# Mutating a minibinder against flagellar FliJ

The target was the flagellar FliJ protein from Craterilacuibacter.

Target sequence: MSKARSLQALNVMVGVRQREVERAADELKTKHALLQRYRNNISLLEQLGAPPSAGQAVFSSSQAMNMSAYKGQLSQIKLSQQQDLALSEADAELSRQSLLAARLKREAMAQVHDAAARHLLREMERREQKHADEAAGLSWQRQTPRF

Starting binder sequence: MSEEQKEKIREAFEELREALESGADKKTIVEKQRNILILMPPEFQRKLLLAFLDNGMDPDVMDEIAEAFMKAL

A model of the two together, with the target as the first chain:
């Protein structure tokens, strides 16, 4: 297999690794958006649970029951959101680690490609110099009489 | 549930819609949402809380939510 075709194959593989990096990055971005949604939800639930500016006015047993049920609902939903946030944070960390691994694979492949490209370029320069030396020698031989 | 209580809930939803359309600050929006939740019968409170969490600050979406809950009441 020619060295030029081997470089082409390596270049194709670098492209494959780059698309893998892009997919992993897109997955992590989606997971970060989910984390932000949970955090925004928890913030809203905390604001909804804050005391009103004028203080609490409870005038009847049915109003007290509505307020008590409401505070219970806030607590239950907030706890559920906090639990889901913690699970999603762990999942996002695993995805971040997968992205790092994909980047390292692409970088390693890119270095193999670059090294092969530099080696081929140096070889082509050596061959070009040899051809120039041989042409100069032949020209010099024709101009110089034999003794 | 009395028609008087339903009308109070309808009015509270209108106040939220008006605050959203006018670009009121977040504190004002949250107080309007809280006022609706306190008026709401307990069996509807969880669904309404989840609807507020899921749907953000779009006044057209809030109109759809208000109509759905008023029909269910």
């Amino acid at each position: 297999m020619s060295k030029a075709r081997s470089l082409q194959a390596l270049n194709v593989m670098v492209g494959v690794r780059q698309r893998e990096v892009e997919r992993a990055a897109d997955e992590l971005k989606t997971k970060h958006a989910l984390l932000q949604r949970y955090r925004n939800n928890i913030s809203l639930l905390e604001q909804l649970g804050a005391p009103p500016s004028a203080g609490q006015a409870v005038f009847s047993s049915s109003q007290a029951m509505n307020m008590s049920a409401y505070k219970g609902q806030l607590s239950q939903i907030k706890l559920s959101q906090q639990q889901d946030l913690a699970l999603s944070e762990a999942d996002a960390e695993l995805s971040r680690q997968s992205l790092l691994a994909a980047r390292l694979k692409r970088e390693a492949m890119a270095q193999v490609h670059d090294a092969a490209a530099r080696h081929l370029l140096r070889e082509m320069e050596r061959r070009e110099q040899k051809h120039a030396d041989e042409a100069a020698g032949l020209s010099w031989q024709r101009q110089t009489p034999r003794f | 549930m009395s028609e008087e209580q339903k009308e109070k809930i309808r009015e509270a939803f209108e106040e939220l819609r008006e605050a959203l359309e006018s670009g009121a600050d977040k504190k004002t929006i949250v107080e309007k949402q809280r006022n609706i939740l306190i008026l709401m019968p307990p069996e509807f409170q969880r669904k309404l809380l989840l609807a507020f969490l899921d749907n953000g600050m779009d006044p057209d979406v809030m109109d759809e939510i208000a109509e759905a809950f008023m029909k269910a009441l």

All structures and binding outcomes here were predicted by computation, not measured.

## Step 1

In the computational screen, p.Lys26Gln with p.Arg46Phe was predicted to weaken binding greatly. On binder helix 2, Lys26 had only grazed target Gln47, whereas Gln26 hydrogen-bonded to it. On helix 3, Phe46 lay against target Ile77, as the arginine had. Binder Arg34 traded packing with target Pro52 for a hydrogen bond to the Gln47 backbone. These contacts did not explain the loss, and the starting design remained the parent.

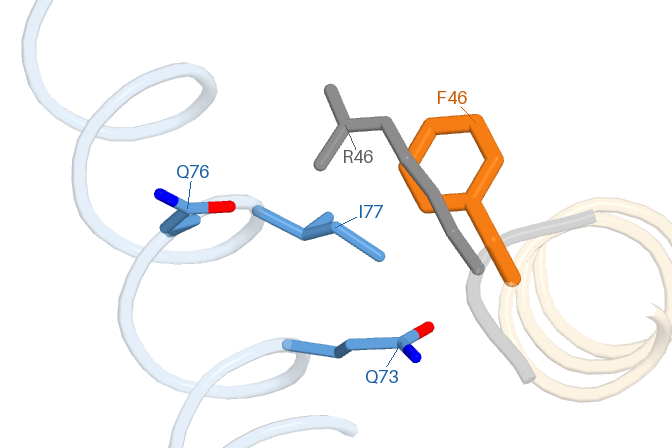
The p.Arg46Phe site, with the old side chain gray, the new one orange, and target Gln73, Gln76 and Ile77 blue. Only one of the repeated predictions is pictured each time, with dashes for its possible hydrogen bonds; the text follows the consensus of the predictions, so the two can differ.

## Step 2

The variant with p.Met40Gln and p.Leu49Arg showed a large loss in predicted affinity. The binder's loop residue Met40 had merely brushed target Asn66, but Leu49, on helix 3, had nestled against target Gln73, Leu74 and Ile77. No reliable complex emerged. A charge in that largely nonpolar patch was a plausible cause, though the pairing left this unproven.

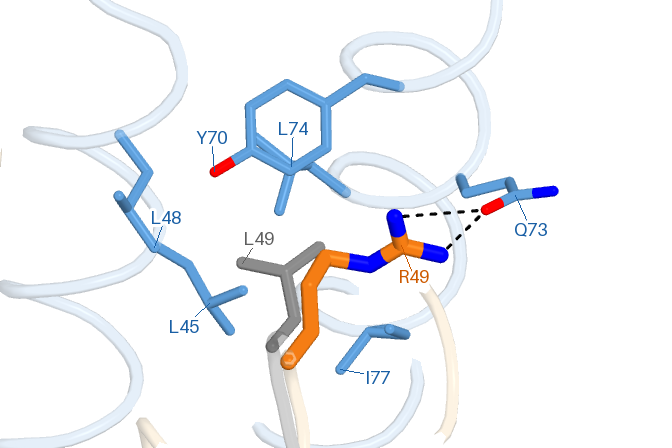
Binder p.Leu49Arg among target Tyr70, Gln73, Leu74 and Ile77.

## Step 3

Carrying p.Met40Phe and p.Leu49Val, the binder formed a weaker predicted interaction than the parent. Phe40 made a backbone hydrogen bond with target Asn66, while the shorter Val49 kept target Leu74 and Ile77 but no longer reached Gln73. Either mutation could have been responsible, and neither was kept.

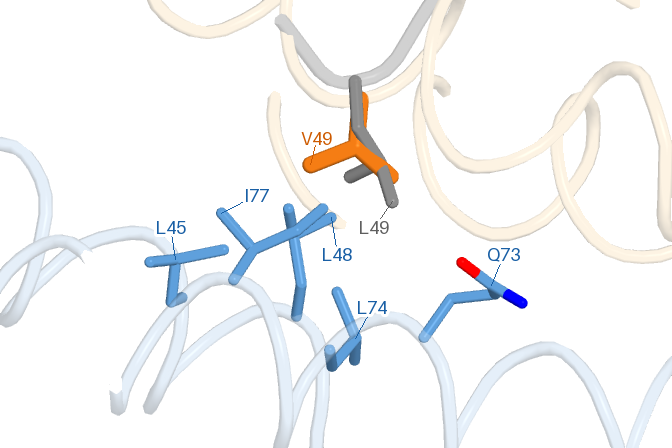
Binder p.Leu49Val beside target Gln73, Leu74 and Ile77.

## Step 4

With p.Arg46Phe alone, predicted binding worsened sharply. The ring retained target Ile77 and added Gln73, which binder Leu49 ceased to touch. This mutation could therefore account for step 1 by itself. Perhaps a flexible, charged side chain suited the surroundings of the target's polar Gln73 better than a rigid aromatic one.

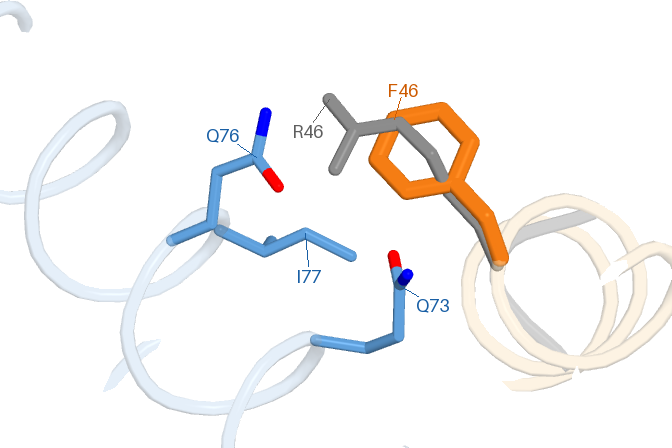
Binder p.Arg46Phe with target Gln73, Gln76 and Ile77.

## Step 5

For p.Arg34Glu with p.Arg46Lys, the computed verdict on binding was strongly unfavorable. Arg34, on binder helix 2, had rested against target Leu48, Pro52 and Tyr70 and hydrogen-bonded to the Ala50 backbone. Glutamate cannot donate such a bond, and lysine at 46 keeps the charge but lacks arginine's broad hydrogen-bonding head. The variant could not be placed confidently on the target, and both mutations remained suspects.

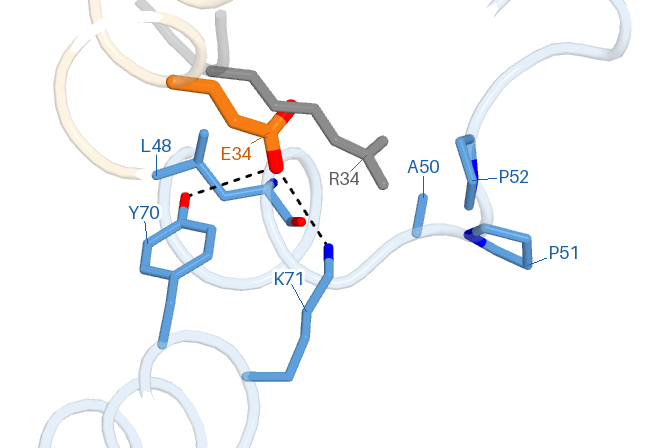
Binder p.Arg34Glu near target Leu48, Ala50, Pro52 and Tyr70.

## Step 6

Following p.Leu49Pro, the modelled complex was about equally stable. Of leucine's three target partners, proline kept only Leu74. Target Gln73 instead packed against binder Gln45 and hydrogen-bonded to binder Arg46, while binder Pro42 left target Ala69 and binder Arg34 also changed partners. Proline usually strains a helix, so the new contacts may have compensated. The parent was retained.

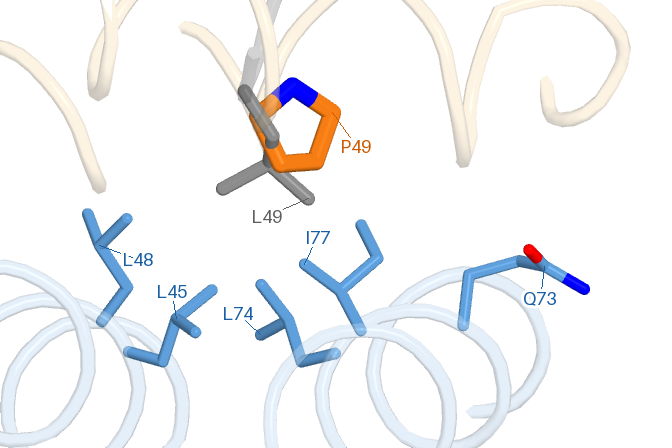
Binder p.Leu49Pro alongside target Gln73, Leu74 and Ile77.

## Step 7

In the screen, p.Val30Tyr was predicted to weaken binding severely. Val30, on binder helix 2, had fitted against target Leu44, Gln47 and Leu48. Tyrosine lost Leu48, and binder Leu49 lost target Gln73. The ring was probably too bulky for a site that suited a compact, branched side chain.

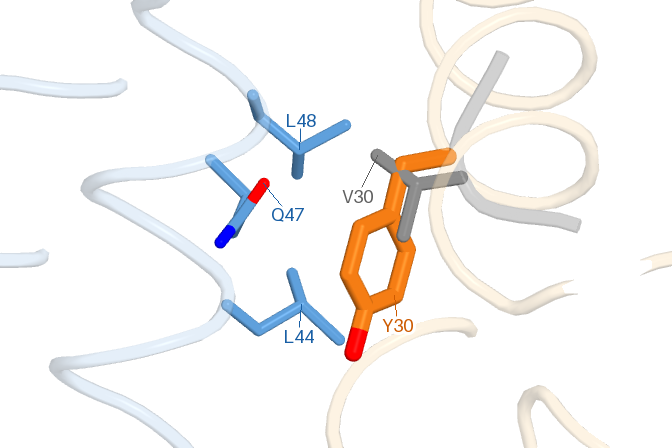
Binder p.Val30Tyr with target Leu44, Gln47 and Leu48.

## Step 8

The variant with p.Gln33Leu and p.Leu37Val showed essentially no change in predicted affinity. On binder helix 2, Leu33 settled onto target Leu44 and Leu48, which glutamine had only skimmed, while Val37 kept target Tyr70 but gave up Leu48. Among other shifts, binder Ile38 gained target Gln63, and binder Asp54 lost its salt bridge to target Arg37. Gains and losses may have cancelled, and the pair was dropped.

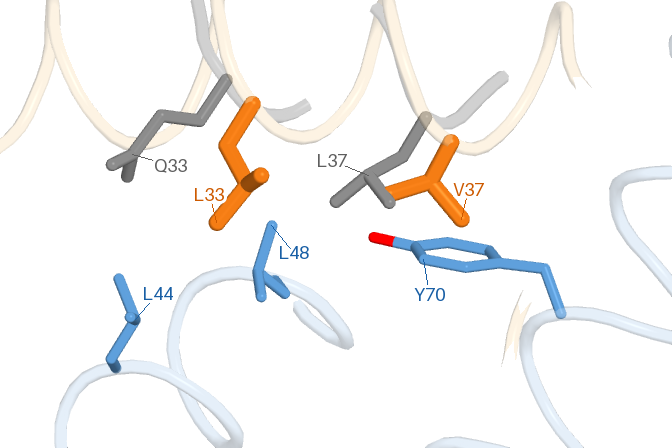
Binder p.Gln33Leu and p.Leu37Val beside target Leu44, Leu48 and Tyr70.

## Step 9

Carrying p.Arg34Trp, the binder was expected to hold the target more weakly than the parent did. Tryptophan kept target Tyr70 but exchanged Leu48 and Pro52 for Phe59 and Met67, and the hydrogen bond to the Ala50 backbone disappeared. The new hydrophobic contacts apparently could not replace arginine's combination of packing and backbone recognition.

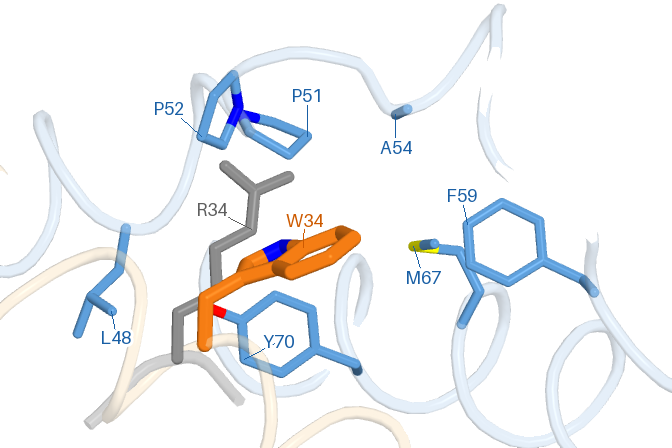
Binder p.Arg34Trp among target Leu48, Pro52, Phe59, Met67 and Tyr70.

## Step 10

With p.Glu31Arg, predicted binding worsened. Neither side chain at this helix 2 position touched the target consistently, so the contacts offered no explanation. Reversing a charge one turn from binder Arg34 might have acted indirectly.

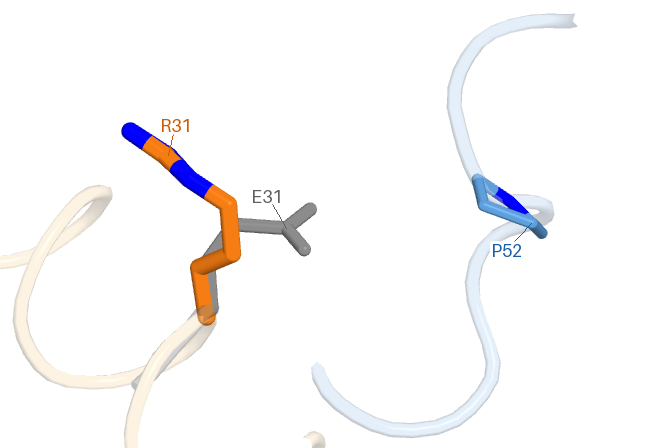
Binder p.Glu31Arg with target Pro52.

## Step 11

For p.Arg46Lys with p.Leu53Tyr, the binding prediction was heavily unfavorable. On binder helix 3, Arg46 had leaned on target Ile77, and Leu53 had sat against target Asn41, Leu44 and Leu45. The variant gave no trustworthy bound arrangement. Tyrosine may have crowded the leucine's site, but Lys46 was also present in step 5 and could have contributed to both losses.

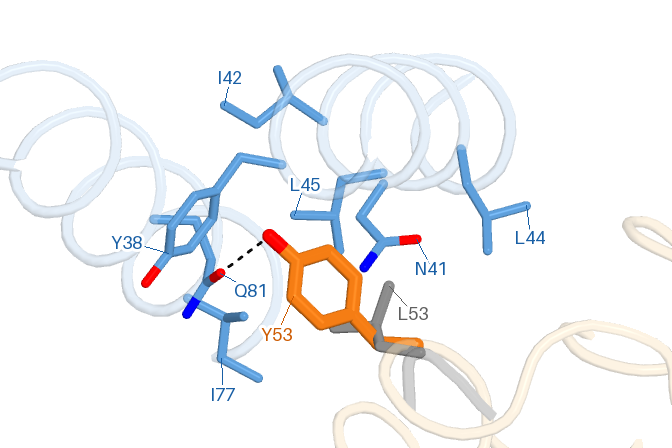
Binder p.Leu53Tyr near target Asn41, Leu44 and Leu45.

## Step 12

Following p.Lys26Asn and p.Leu50Tyr, the complex was predicted to be more stable. Asn26 turned a glancing contact with target Gln47 into a hydrogen bond, and Tyr50, on helix 3, covered target Ile77 as leucine had. Binder Arg34 gained a hydrogen bond to the target's Gln47 backbone, and binder Arg46 gained one to target Gln73. Amide pairing and a broader packing surface may both have helped, but neither mutation was tested alone. This variant became the parent.

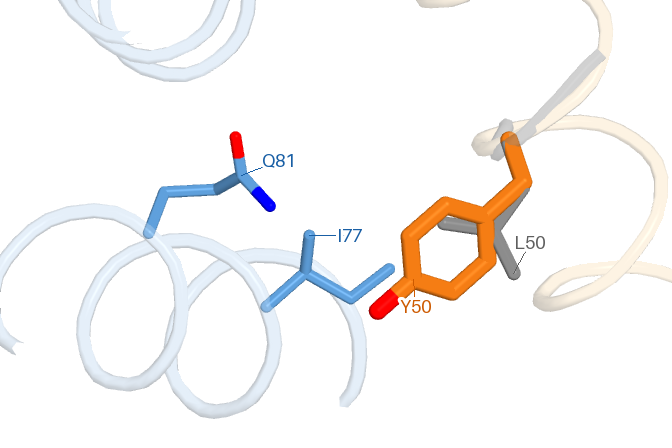
Binder p.Leu50Tyr beside target Ile77 and Gln81.

## Step 13

In the screen, p.Glu31Ser with p.Leu49Glu was predicted to weaken binding drastically. In the new parent, binder Glu31 hydrogen-bonded to target Ser53, and binder Leu49 still met target Gln73, Leu74 and Ile77. The variant's position on the target was uncertain. As in step 2, burying a charge at 49 seemed the likelier problem, although the accompanying mutation could not be excluded.

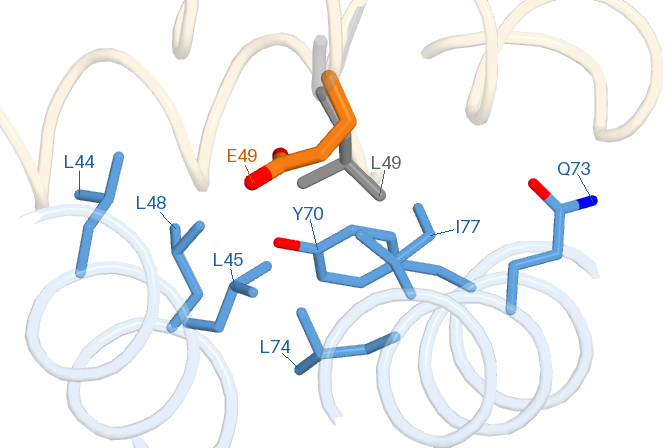
Binder p.Leu49Glu among target Tyr70, Gln73, Leu74 and Ile77.

## Step 14

Variant p.Glu31Asp showed about the same computed affinity as the parent. The shorter aspartate preserved both the negative charge and the hydrogen bond to target Ser53, suggesting that either acid would serve. Glu31 was retained.

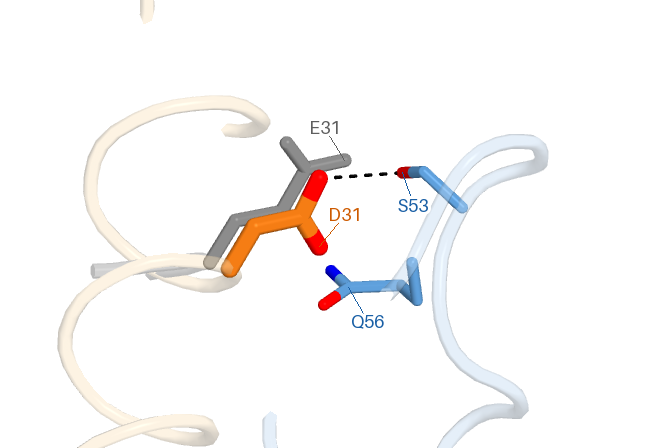
Binder p.Glu31Asp with target Ser53 and Gln56.

## Step 15

Carrying p.Gln33His and p.Leu37Ala, the binder roughly matched the parent in predicted binding. His33 packed against target Leu48 and Tyr70 and hydrogen-bonded to the latter, while Ala37 kept only Tyr70. Binder Arg34 gained target Met67 but lost its bond to the Gln47 backbone, and binder Arg46 slipped off target Ile77. As in step 8, new contacts at 33 may have offset a smaller residue at 37. The parent stayed.

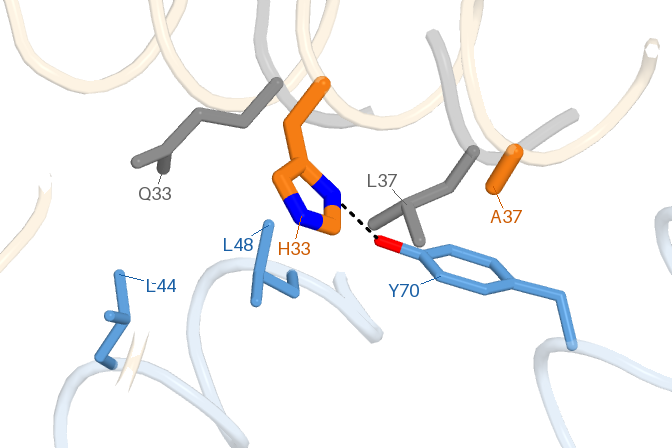
Binder p.Gln33His and p.Leu37Ala near target Leu44, Leu48 and Tyr70.

## Step 16

With p.Leu49Ile, predicted binding improved. Isoleucine held target Leu74 and Ile77 but released Gln73. Target Leu48 also lost a backbone hydrogen bond from binder Arg34 and its packing with binder Leu37. These losses did not explain the gain, though isoleucine's shape may have fitted the nonpolar patch better. The mutation was kept.

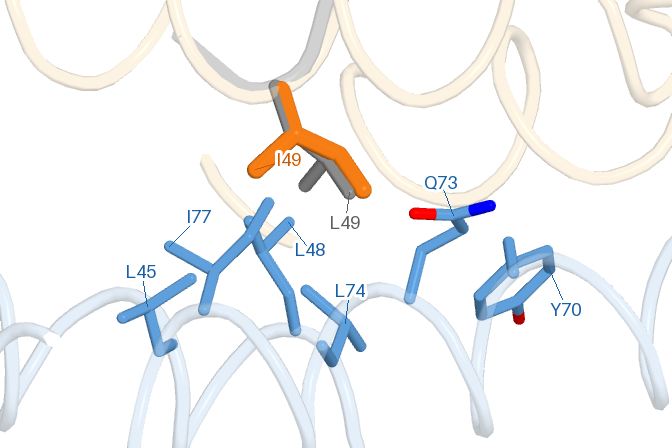
Binder p.Leu49Ile alongside target Leu48, Gln73, Leu74 and Ile77.

## The final design and what FliJ wants

The best design carried p.Lys26Asn, p.Leu49Ile and p.Leu50Tyr. It was predicted to bind far better than the starting design, with a confidently modelled interface.

Final binder sequence: MSEEQKEKIREAFEELREALESGADNKTIVEKQRNILILMPPEFQRKLIYAFLDNGMDPDVMDEIAEAFMKAL

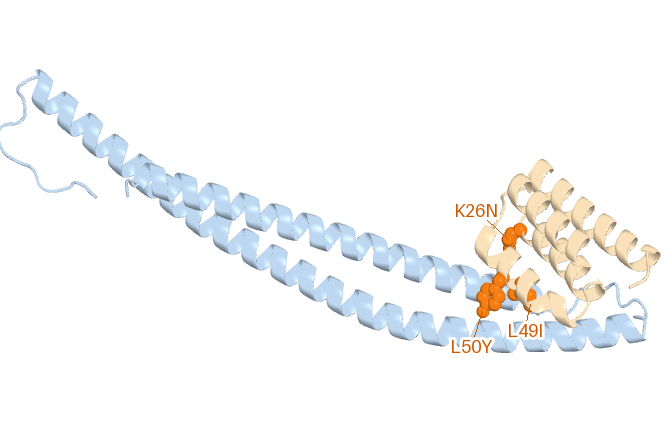
The whole final complex, with the target pale blue, the binder pale orange and the side chains that differ from the start as orange spheres.

The predictions favored a nonpolar face spread over two binder helices. On helix 2, Val30 met target Gln47 and Leu48, Leu37 met target Tyr70, and Ile38 met target Phe59, Gln63 and Met67. On helix 3, Ile49 met target Leu74 and Ile77, Tyr50 shared that isoleucine, and Leu53 met target Asn41, Leu44 and Leu45. Isoleucine at 49 was the only gain traced to a single mutation.

Polar links surrounded this face: binder Asn26 and Arg34 to target Gln47, binder Gln45 to the target backbone at Asn66 and Tyr70, binder Arg46 to target Gln73, and binder Asp54 to target Arg37. Binder positions 38, 45 and 54 were never varied, so their importance rested on contacts alone.

In the binder, the predictions favored keeping arginine at 34 and 46, an acid at 31 and a compact residue at 30. They argued against Tyr30, Arg31, Trp34 and Phe46 and, less certainly because the mutations came in pairs, against Glu34, Lys46, Tyr53 or either charge at 49.